# Side-chain replacements in a minibinder against a phage head-tail adaptor

The binder covers a patch of strands and loops on a phage head-tail adaptor from Bacillota. This surface offers a tryptophan and several leucines to pack against, along with the positive charges of an arginine and several lysines.

Target sequence, possibly one domain of the protein: MEGLKLNTLLELWGMVPFKNELGENDTREGKIKDIWCEVISIGGSVSTISNTEIEYSSVTHKIRCRKLSIKEPSKDMSFKDKEGNKYEVQYFQRDFKKNKFIEFMTKILYE

Starting binder, 70 residues long: SEEEEAEEEYQWNQRMIRFIQQILQKGGLSPEDQEFYEQMLRVFQANRQMVRELIEELRREKKKKHHHHH

Folding the sequences together gives this model.
């Protein structure tokens, strides 16, 4: 069955609209939707320019999902799993070999 | 085209929905499995609706290009 590799349910988080205390249109970080994903650990994939930059630029997980399940992909987005781990998006790209998918390159934050 | 891609995604979601509905109709699931597939179904149904709205918007944009007004 096509899509069976998308076996991990994640929460997609990003900037969502709300009305602030002044009644003005504003945005805040919030849950956008639930989304079925494939989560691929890249493990030990570390790019070194300096030791300080490793933590801020390293990608730990690739998260793949259907391109059209996300209306406006953004680097401001993050994913959360059911255990509370947060995956911060570093960048994203279309999967050129499978043009129905988008890949988010993320850094996991253990909480 | 964007419209054709969105139509294909709509049909993909339809296939996934039908597959999950068949699992639920067969029965014999534990309460935990039942809840899991019902959640899966709701997510695919929500995604199908989002793709439908995208298709409708793309069709409206085509009409604007051919008519020069709304």
């Amino acid at each position: 069955m096509e899509g069976l590799k998308l076996n991990t349910l994640l929460e997609l988080w990003g900037m969502v609209p709300f009305k602030n205390e002044l009644g003005e249109n504003d945005t805040r970080e919030g849950k956008i939707k639930d989304i079925w994903c494939e989560v691929i650990s890249i493990g030990g994939s570390v790019s070194t320019i300096s030791n300080t930059e490793i933590e801020y630029s390293s990608v730990t997980h690739k998260i793949r999902c259907r391109k059209l399940s996300i209306k406006e992909p953004s680097k401001d987005m993050s994913f959360k799993d059911k255990e509370g781990n947060k995956y911060e998006v570093q960048y994203f790209q279309r999967d050129f070999k499978k043009n129905k998918f988008i890949e988010f390159m993320t850094k996991i934050l253990y909480e | 085209s964007e419209e054709e891609e969105a139509e294909e995604e709509y049909q993909w979601n339809q296939r996934m929905i039908r597959f999950i509905q068949q699992i639920l109709q067969k029965g014999g699931l534990s309460p935990e499995d039942q809840e899991f597939y019902e959640q899966m179904l709701r997510v695919f149904q929500a995604n199908r609706q989002m793709v439908r709205e995208l298709i409708e918007e793309l069709r409206r944009e085509k009409k604007k290009k051919h008519h020069h007004h709304h």

The binder's first helix faces target R66, K67 and K100, while its second runs across target W36, D34 and K33. All structures and effects on binding described here are inferred by computation, and none has been measured. Each mutant is made from the best design so far and compared with it.

## W12Y/M40K

Binder W12, in the first helix, rests against target L6 and R66, and binder M40, in the second, lies on target W36. Replacing them with tyrosine and lysine is predicted to be beneficial, and both replacements are carried forward.

Y12 packs against target E2 and R66 and hydrogen-bonds to the E2 backbone. K40 stays on target W36 and adds hydrogen bonds to target N7 and the L6 backbone, while binder F44 loses touch with W36. The new polar contacts may explain the gain, but neither replacement can be credited alone.

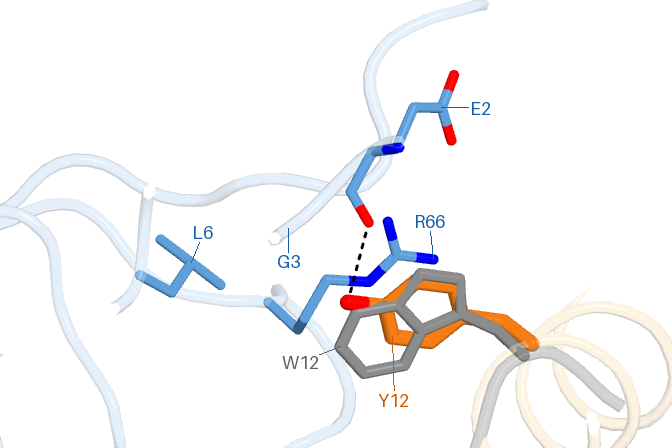
W12Y beside target E2, G3, L6 and R66, with the old side chain gray, the new one orange and target residues blue. Only one of the repeated predictions is pictured each time, with dashes for its possible hydrogen bonds; only those that persist from model to model count as bonds in the text.

## E5R

Binder E5, which forms a salt bridge with target K67, becomes arginine. The mutant is predicted to bind worse and is dropped. R5 only grazes target L68, N99 and K100. The charge reversal probably costs an attraction while putting a positive group near the target's lysines.

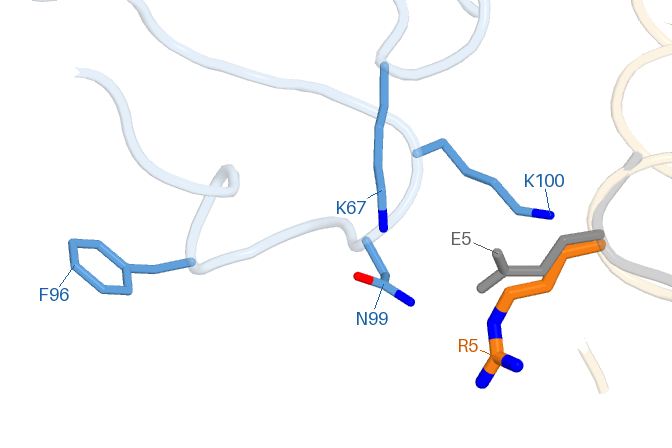
E5R with target K67, F96, N99 and K100.

## E5W/M50Y

Tryptophan replaces binder E5, the partner of target K67, and tyrosine replaces binder M50, which lies against target S69 and K71. The pair is predicted to be strongly deleterious and is discarded. No reliable bound structure emerges, so the lost charge and the bulk of either ring remain only possible causes.

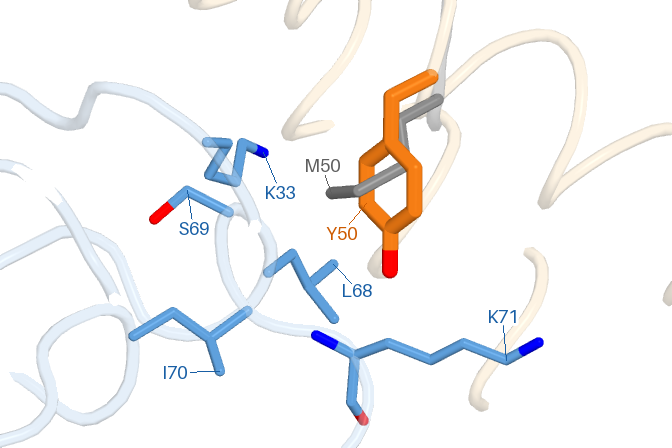
M50Y with target K33, L68, S69, I70 and K71.

## E9M/Y12W

Binder E9, salt-bridged to target R66 and touching L68, becomes methionine. Binder Y12, which contacts target E2 and R66, returns to tryptophan. This mutant is far inferior by the score and is not kept. Its placement on the target is uncertain. Because the starting design accommodates W12, suspicion falls more on the loss of E9.

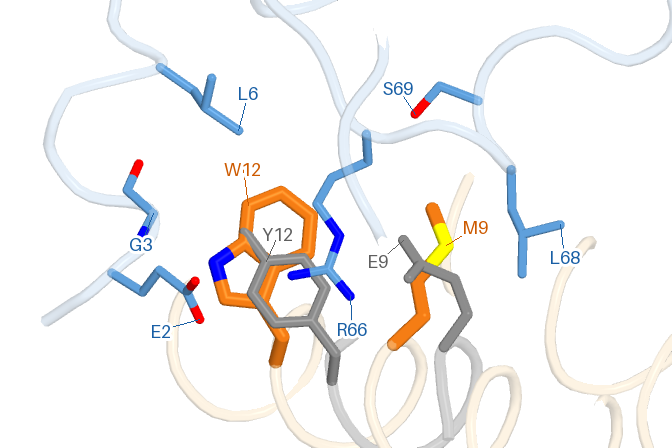
E9M and Y12W with target E2, G3, L6, R66, L68 and S69.

## N47D

In the second helix, binder N47 hydrogen-bonds to target K33. Replacing it with aspartate is predicted to boost binding, and the best design so far becomes Y12/K40/D47.

D47 forms a salt bridge with the same lysine. Aspartate has nearly the shape of asparagine, so it likely adds charge attraction without disturbing an existing fit.

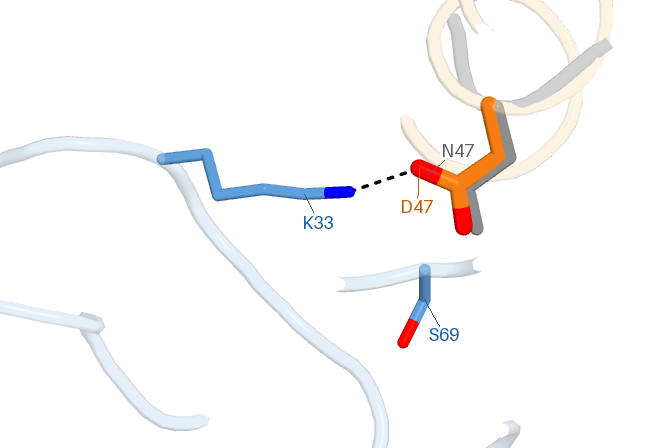
N47D with target K33 and S69.

## E9D/E57K

Binder E9, which contacts target R66 and L68, is shortened to aspartate, and binder E57, which just brushes target K71, becomes lysine. Predicted binding diminishes sharply, and neither replacement stays. The complex cannot be modelled with confidence. A shorter acid might reach target R66 poorly, although the charge reversal at binder position 57 could also contribute.

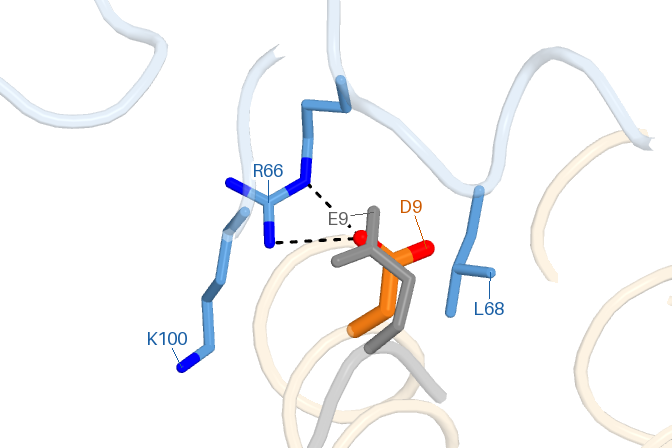
E9D with target R66, L68 and K100.

## E9A/L54S

Alanine replaces binder E9, the partner of target R66, and serine replaces binder L54, which lightly touches target L68. The mutant is predicted to bind much worse and is set aside.

A9 still touches target L68, and S54 grazes target K71. Binder E8 leaves target K100 for R66, coming close to the like-charged target E2, while binder E5 gains a salt bridge to target R94. The neighboring acids seem to rearrange without making up for E9, though L54S may share the blame.

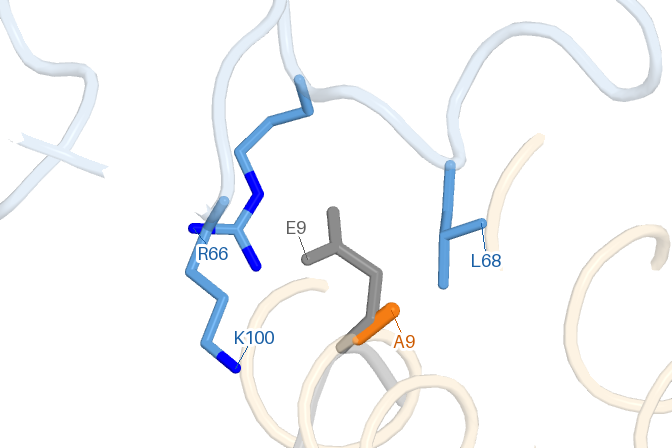
E9A with target R66, L68 and K100.

## E8Q/K40M

Binder E8, salt-bridged to target K100, becomes glutamine. Binder K40, which contacts target L6, N7 and W36, reverts to methionine. The result is inferior by the score, so E8 and K40 remain.

Q8 holds target K100 through a hydrogen bond, and M40 keeps only the packing on target W36. Both positions give up polar interactions, and either loss could account for the decline.

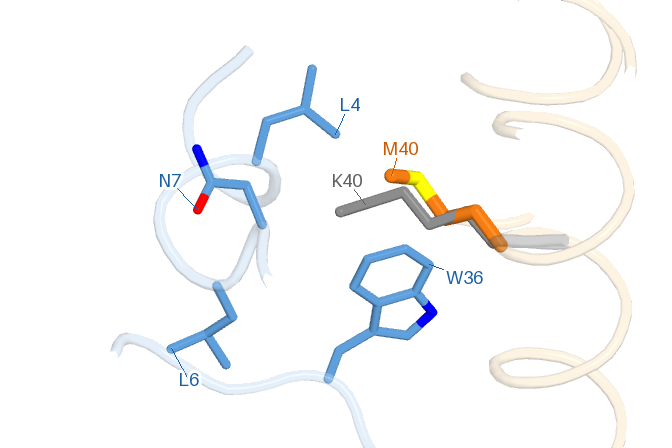
K40M with target L4, L6, N7 and W36.

## E9W/Y12Q

Binder E9 and Y12, which both contact target R66, become tryptophan and glutamine. The change is predicted to be severely deleterious and is rejected. There is no trustworthy model of the new contacts, but removing both an opposite charge and an aromatic neighbor from that arginine is a plausible cause.

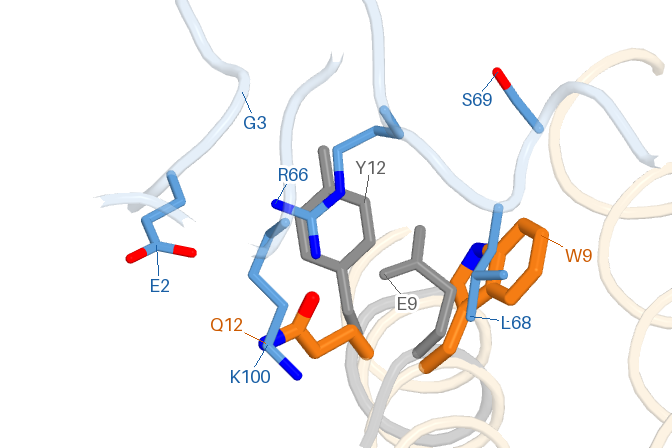
E9W and Y12Q, laid onto the earlier design's pose, with target E2, G3, R66, L68, S69 and K100.

## F36R/K40M

Arginine replaces binder F36, which lies against target N7 and W36. Methionine replaces binder K40, which contacts those same residues and the target L6 backbone. Together they are predicted to diminish binding, and neither is retained.

Binder R36 finds no lasting partner, and M40 again touches target W36 without the hydrogen bonds. Both mutants containing K40M fare worse, which suggests that the lysine matters, though neither isolates it.

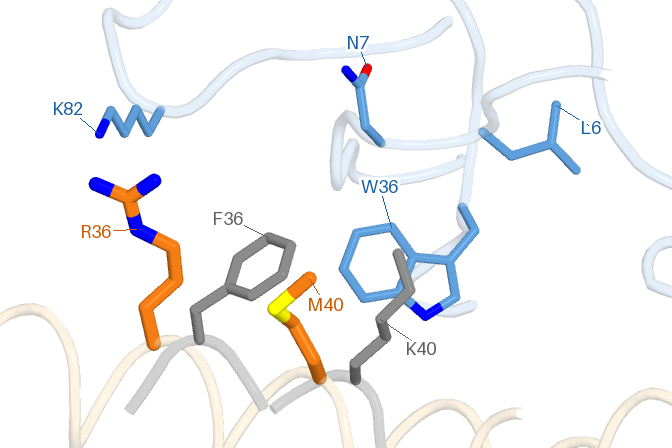
F36R and K40M with target L6, N7, W36 and K82.

## E8D

Binder E8, paired with target K100, is shortened to aspartate. This is predicted to be neutral, and the best design so far keeps E8. D8 makes the same salt bridge, perhaps because the flexible lysine, sitting in a loop, can adjust to either length.

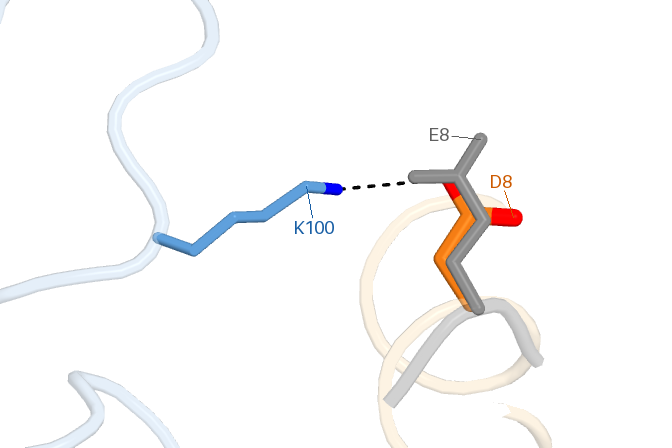
E8D with target K100.

## Y12H/Q39I

Histidine replaces binder Y12, which contacts target E2 and R66, and isoleucine replaces binder Q39, which rests on target L9 and W36. The mutant is predicted to bind worse and goes no further.

H12 keeps target R66 but loses E2, I39 keeps both neighbors, and binder D47 gains a hydrogen bond to target S69. The shorter reach of histidine may be responsible, but a cost from isoleucine cannot be excluded.

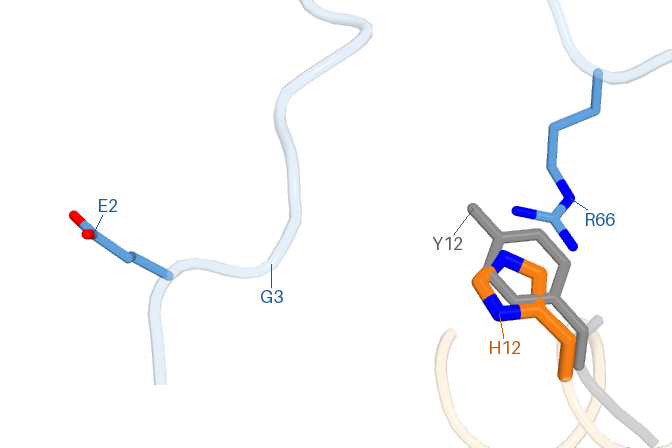
Y12H with target E2, G3 and R66.

## Q22R

Binder Q22, in the first helix, has no persistent contact with the target. Replacing it with arginine leaves predicted binding about the same, and Q22 stays. R22 is equally unengaged, which probably explains why its charge matters little.

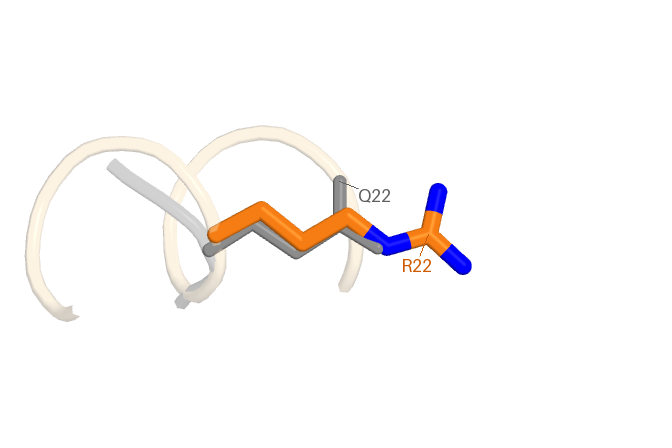
Q22R, with no target residue near enough to draw.

## H70Q

H70, at the end of the binder's terminal loop, makes no regular contact with the target. Glutamine here is predicted to be neutral and is not adopted. Q70 gains no partner, as expected for a position outside the interface.

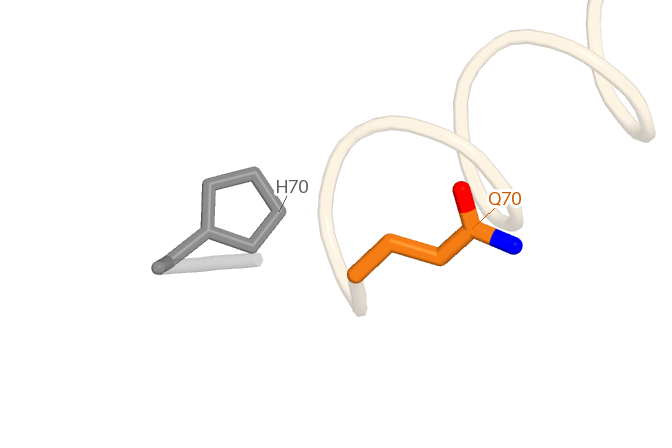
H70Q, with the old binder laid onto the new pose and no target residue near enough to draw.

## D47P

Proline replaces binder D47, the salt-bridge partner of target K33. By the score the mutant is far inferior, so D47 stays. No dependable bound arrangement is found. Proline removes the charge and lacks the backbone amide hydrogen that a helix uses, so it may damage both the contact and the second helix.

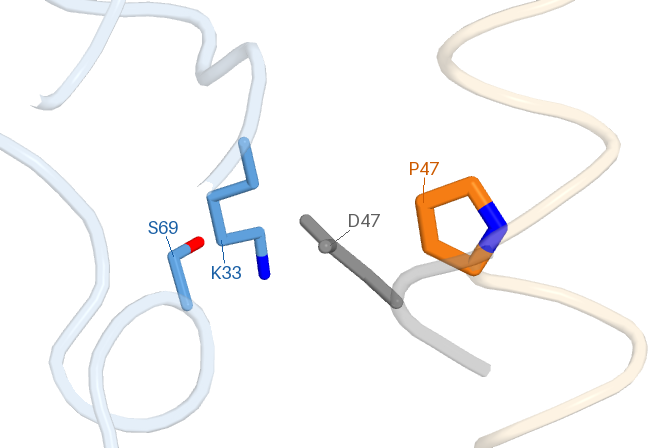
D47P with target K33 and S69.

## E8R/E9R

Binder E8 and E9, paired with target K100 and R66 respectively, both become arginine. This is predicted to diminish binding greatly, and both glutamates are retained. The binder cannot be placed with confidence, plausibly because two attractions have turned into repulsions.

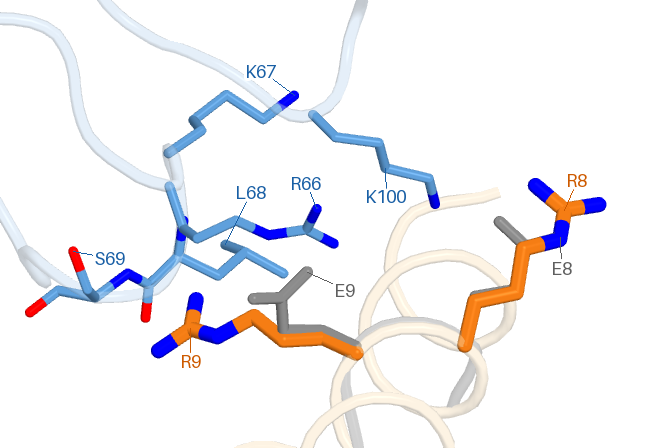
E8R and E9R, laid onto the earlier design's pose, with target R66, K67, L68, S69 and K100.

## K63R/H70Q

Binder K63, late in the second helix, becomes arginine, and binder H70 becomes glutamine. Neither original residue holds on to the target. The pair is predicted to be neutral and is left behind. The new side chains also stay free of the target, consistent with the lack of effect.

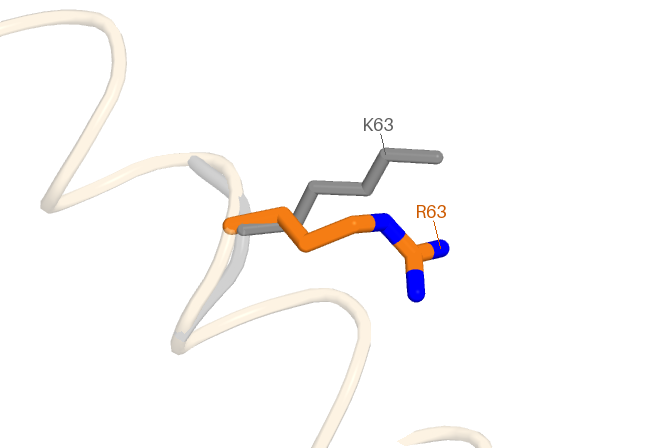
K63R, with no target residue near enough to draw.

## E9R

Binder E9, which pairs with target R66 and touches L68, becomes arginine on its own. The mutant is predicted to bind far worse and is discarded. It yields no convincing complex, likely because one arginine now confronts another. A change at position 9 is thus enough for a large predicted loss, in line with every double mutant that removes E9.

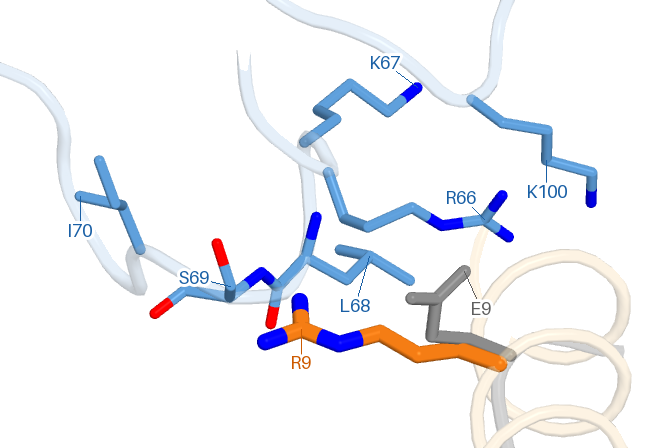
E9R, laid onto the earlier design's pose, with target R66, K67, L68, S69, I70 and K100.

## F44N/E57K

Asparagine replaces binder F44, which no longer has a stable target contact, and lysine replaces binder E57, which skims target K71. The mutant is superior by the score, and both replacements are kept.

Neither N44 nor K57 engages the target steadily, although binder M50 regains its packing against target K71. The contacts do not clearly explain the gain, and neither replacement can claim it alone. That E57K is tolerated here does point to E9D as the likelier problem in E9D/E57K.

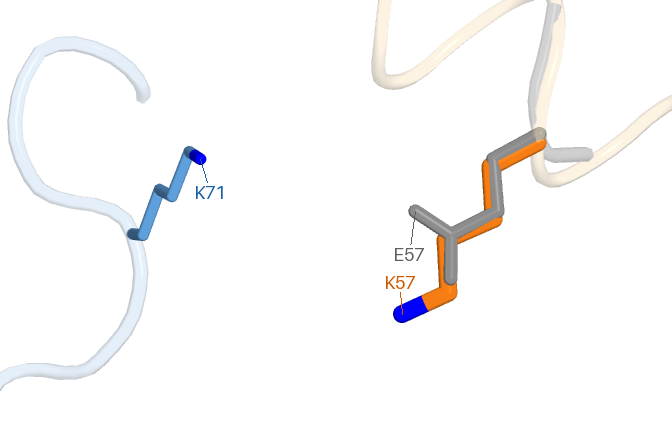
E57K with target K71.

## The design with W12Y/M40K/F44N/N47D/E57K

The best design overall carries these five replacements. It is predicted to bind far better than the starting design, and its interface is modelled with confidence.

Final sequence: SEEEEAEEEYQYNQRMIRFIQQILQKGGLSPEDQEFYEQKLRVNQADRQMVRELIEKLRREKKKKHHHHH

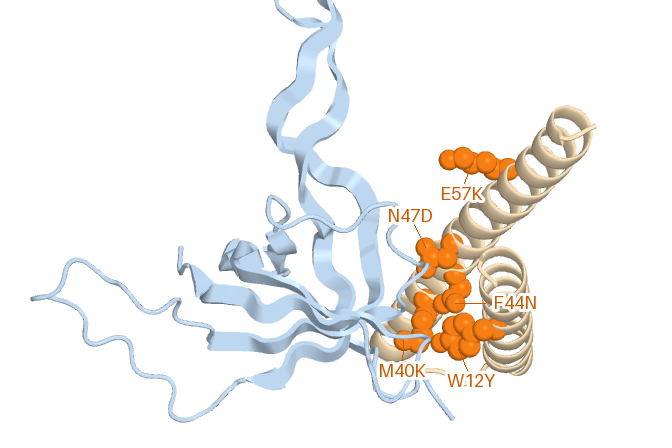
The whole final complex, with the target pale blue, the binder pale orange and side chains that differ from the start as orange spheres.

## What this target wants from a binder

The predictions favor acids facing the target's positive residues: binder E5 with target K67, E8 with K100, E9 with R66, and D47 with K33. Position 9 appears especially demanding, since every mutant lacking its glutamate fares far worse, whereas position 8 accepts either acid. At position 47, aspartate is favored over asparagine.

Around target W36, the favored design packs binder F36, K40 and V43, with K40 also hydrogen-bonding to target N7 and the L6 backbone. Binder Q39 covers target L9, binder R42 forms a salt bridge with target D34, and binder M50 lies on target S69 and K71. Binder Y12 sets an aromatic ring against target R66, though its hydrogen bond to target E2 is absent from the final model.

The predictions argue against positive charges at binder positions 5 and 9 and proline at 47. Less certainly, because the evidence comes from paired replacements, they disfavor giving up Y12, F36 or K40, or placing large rings at 5 and 50. The replacements tried away from the interface at 22, 63 and 70 make little predicted difference.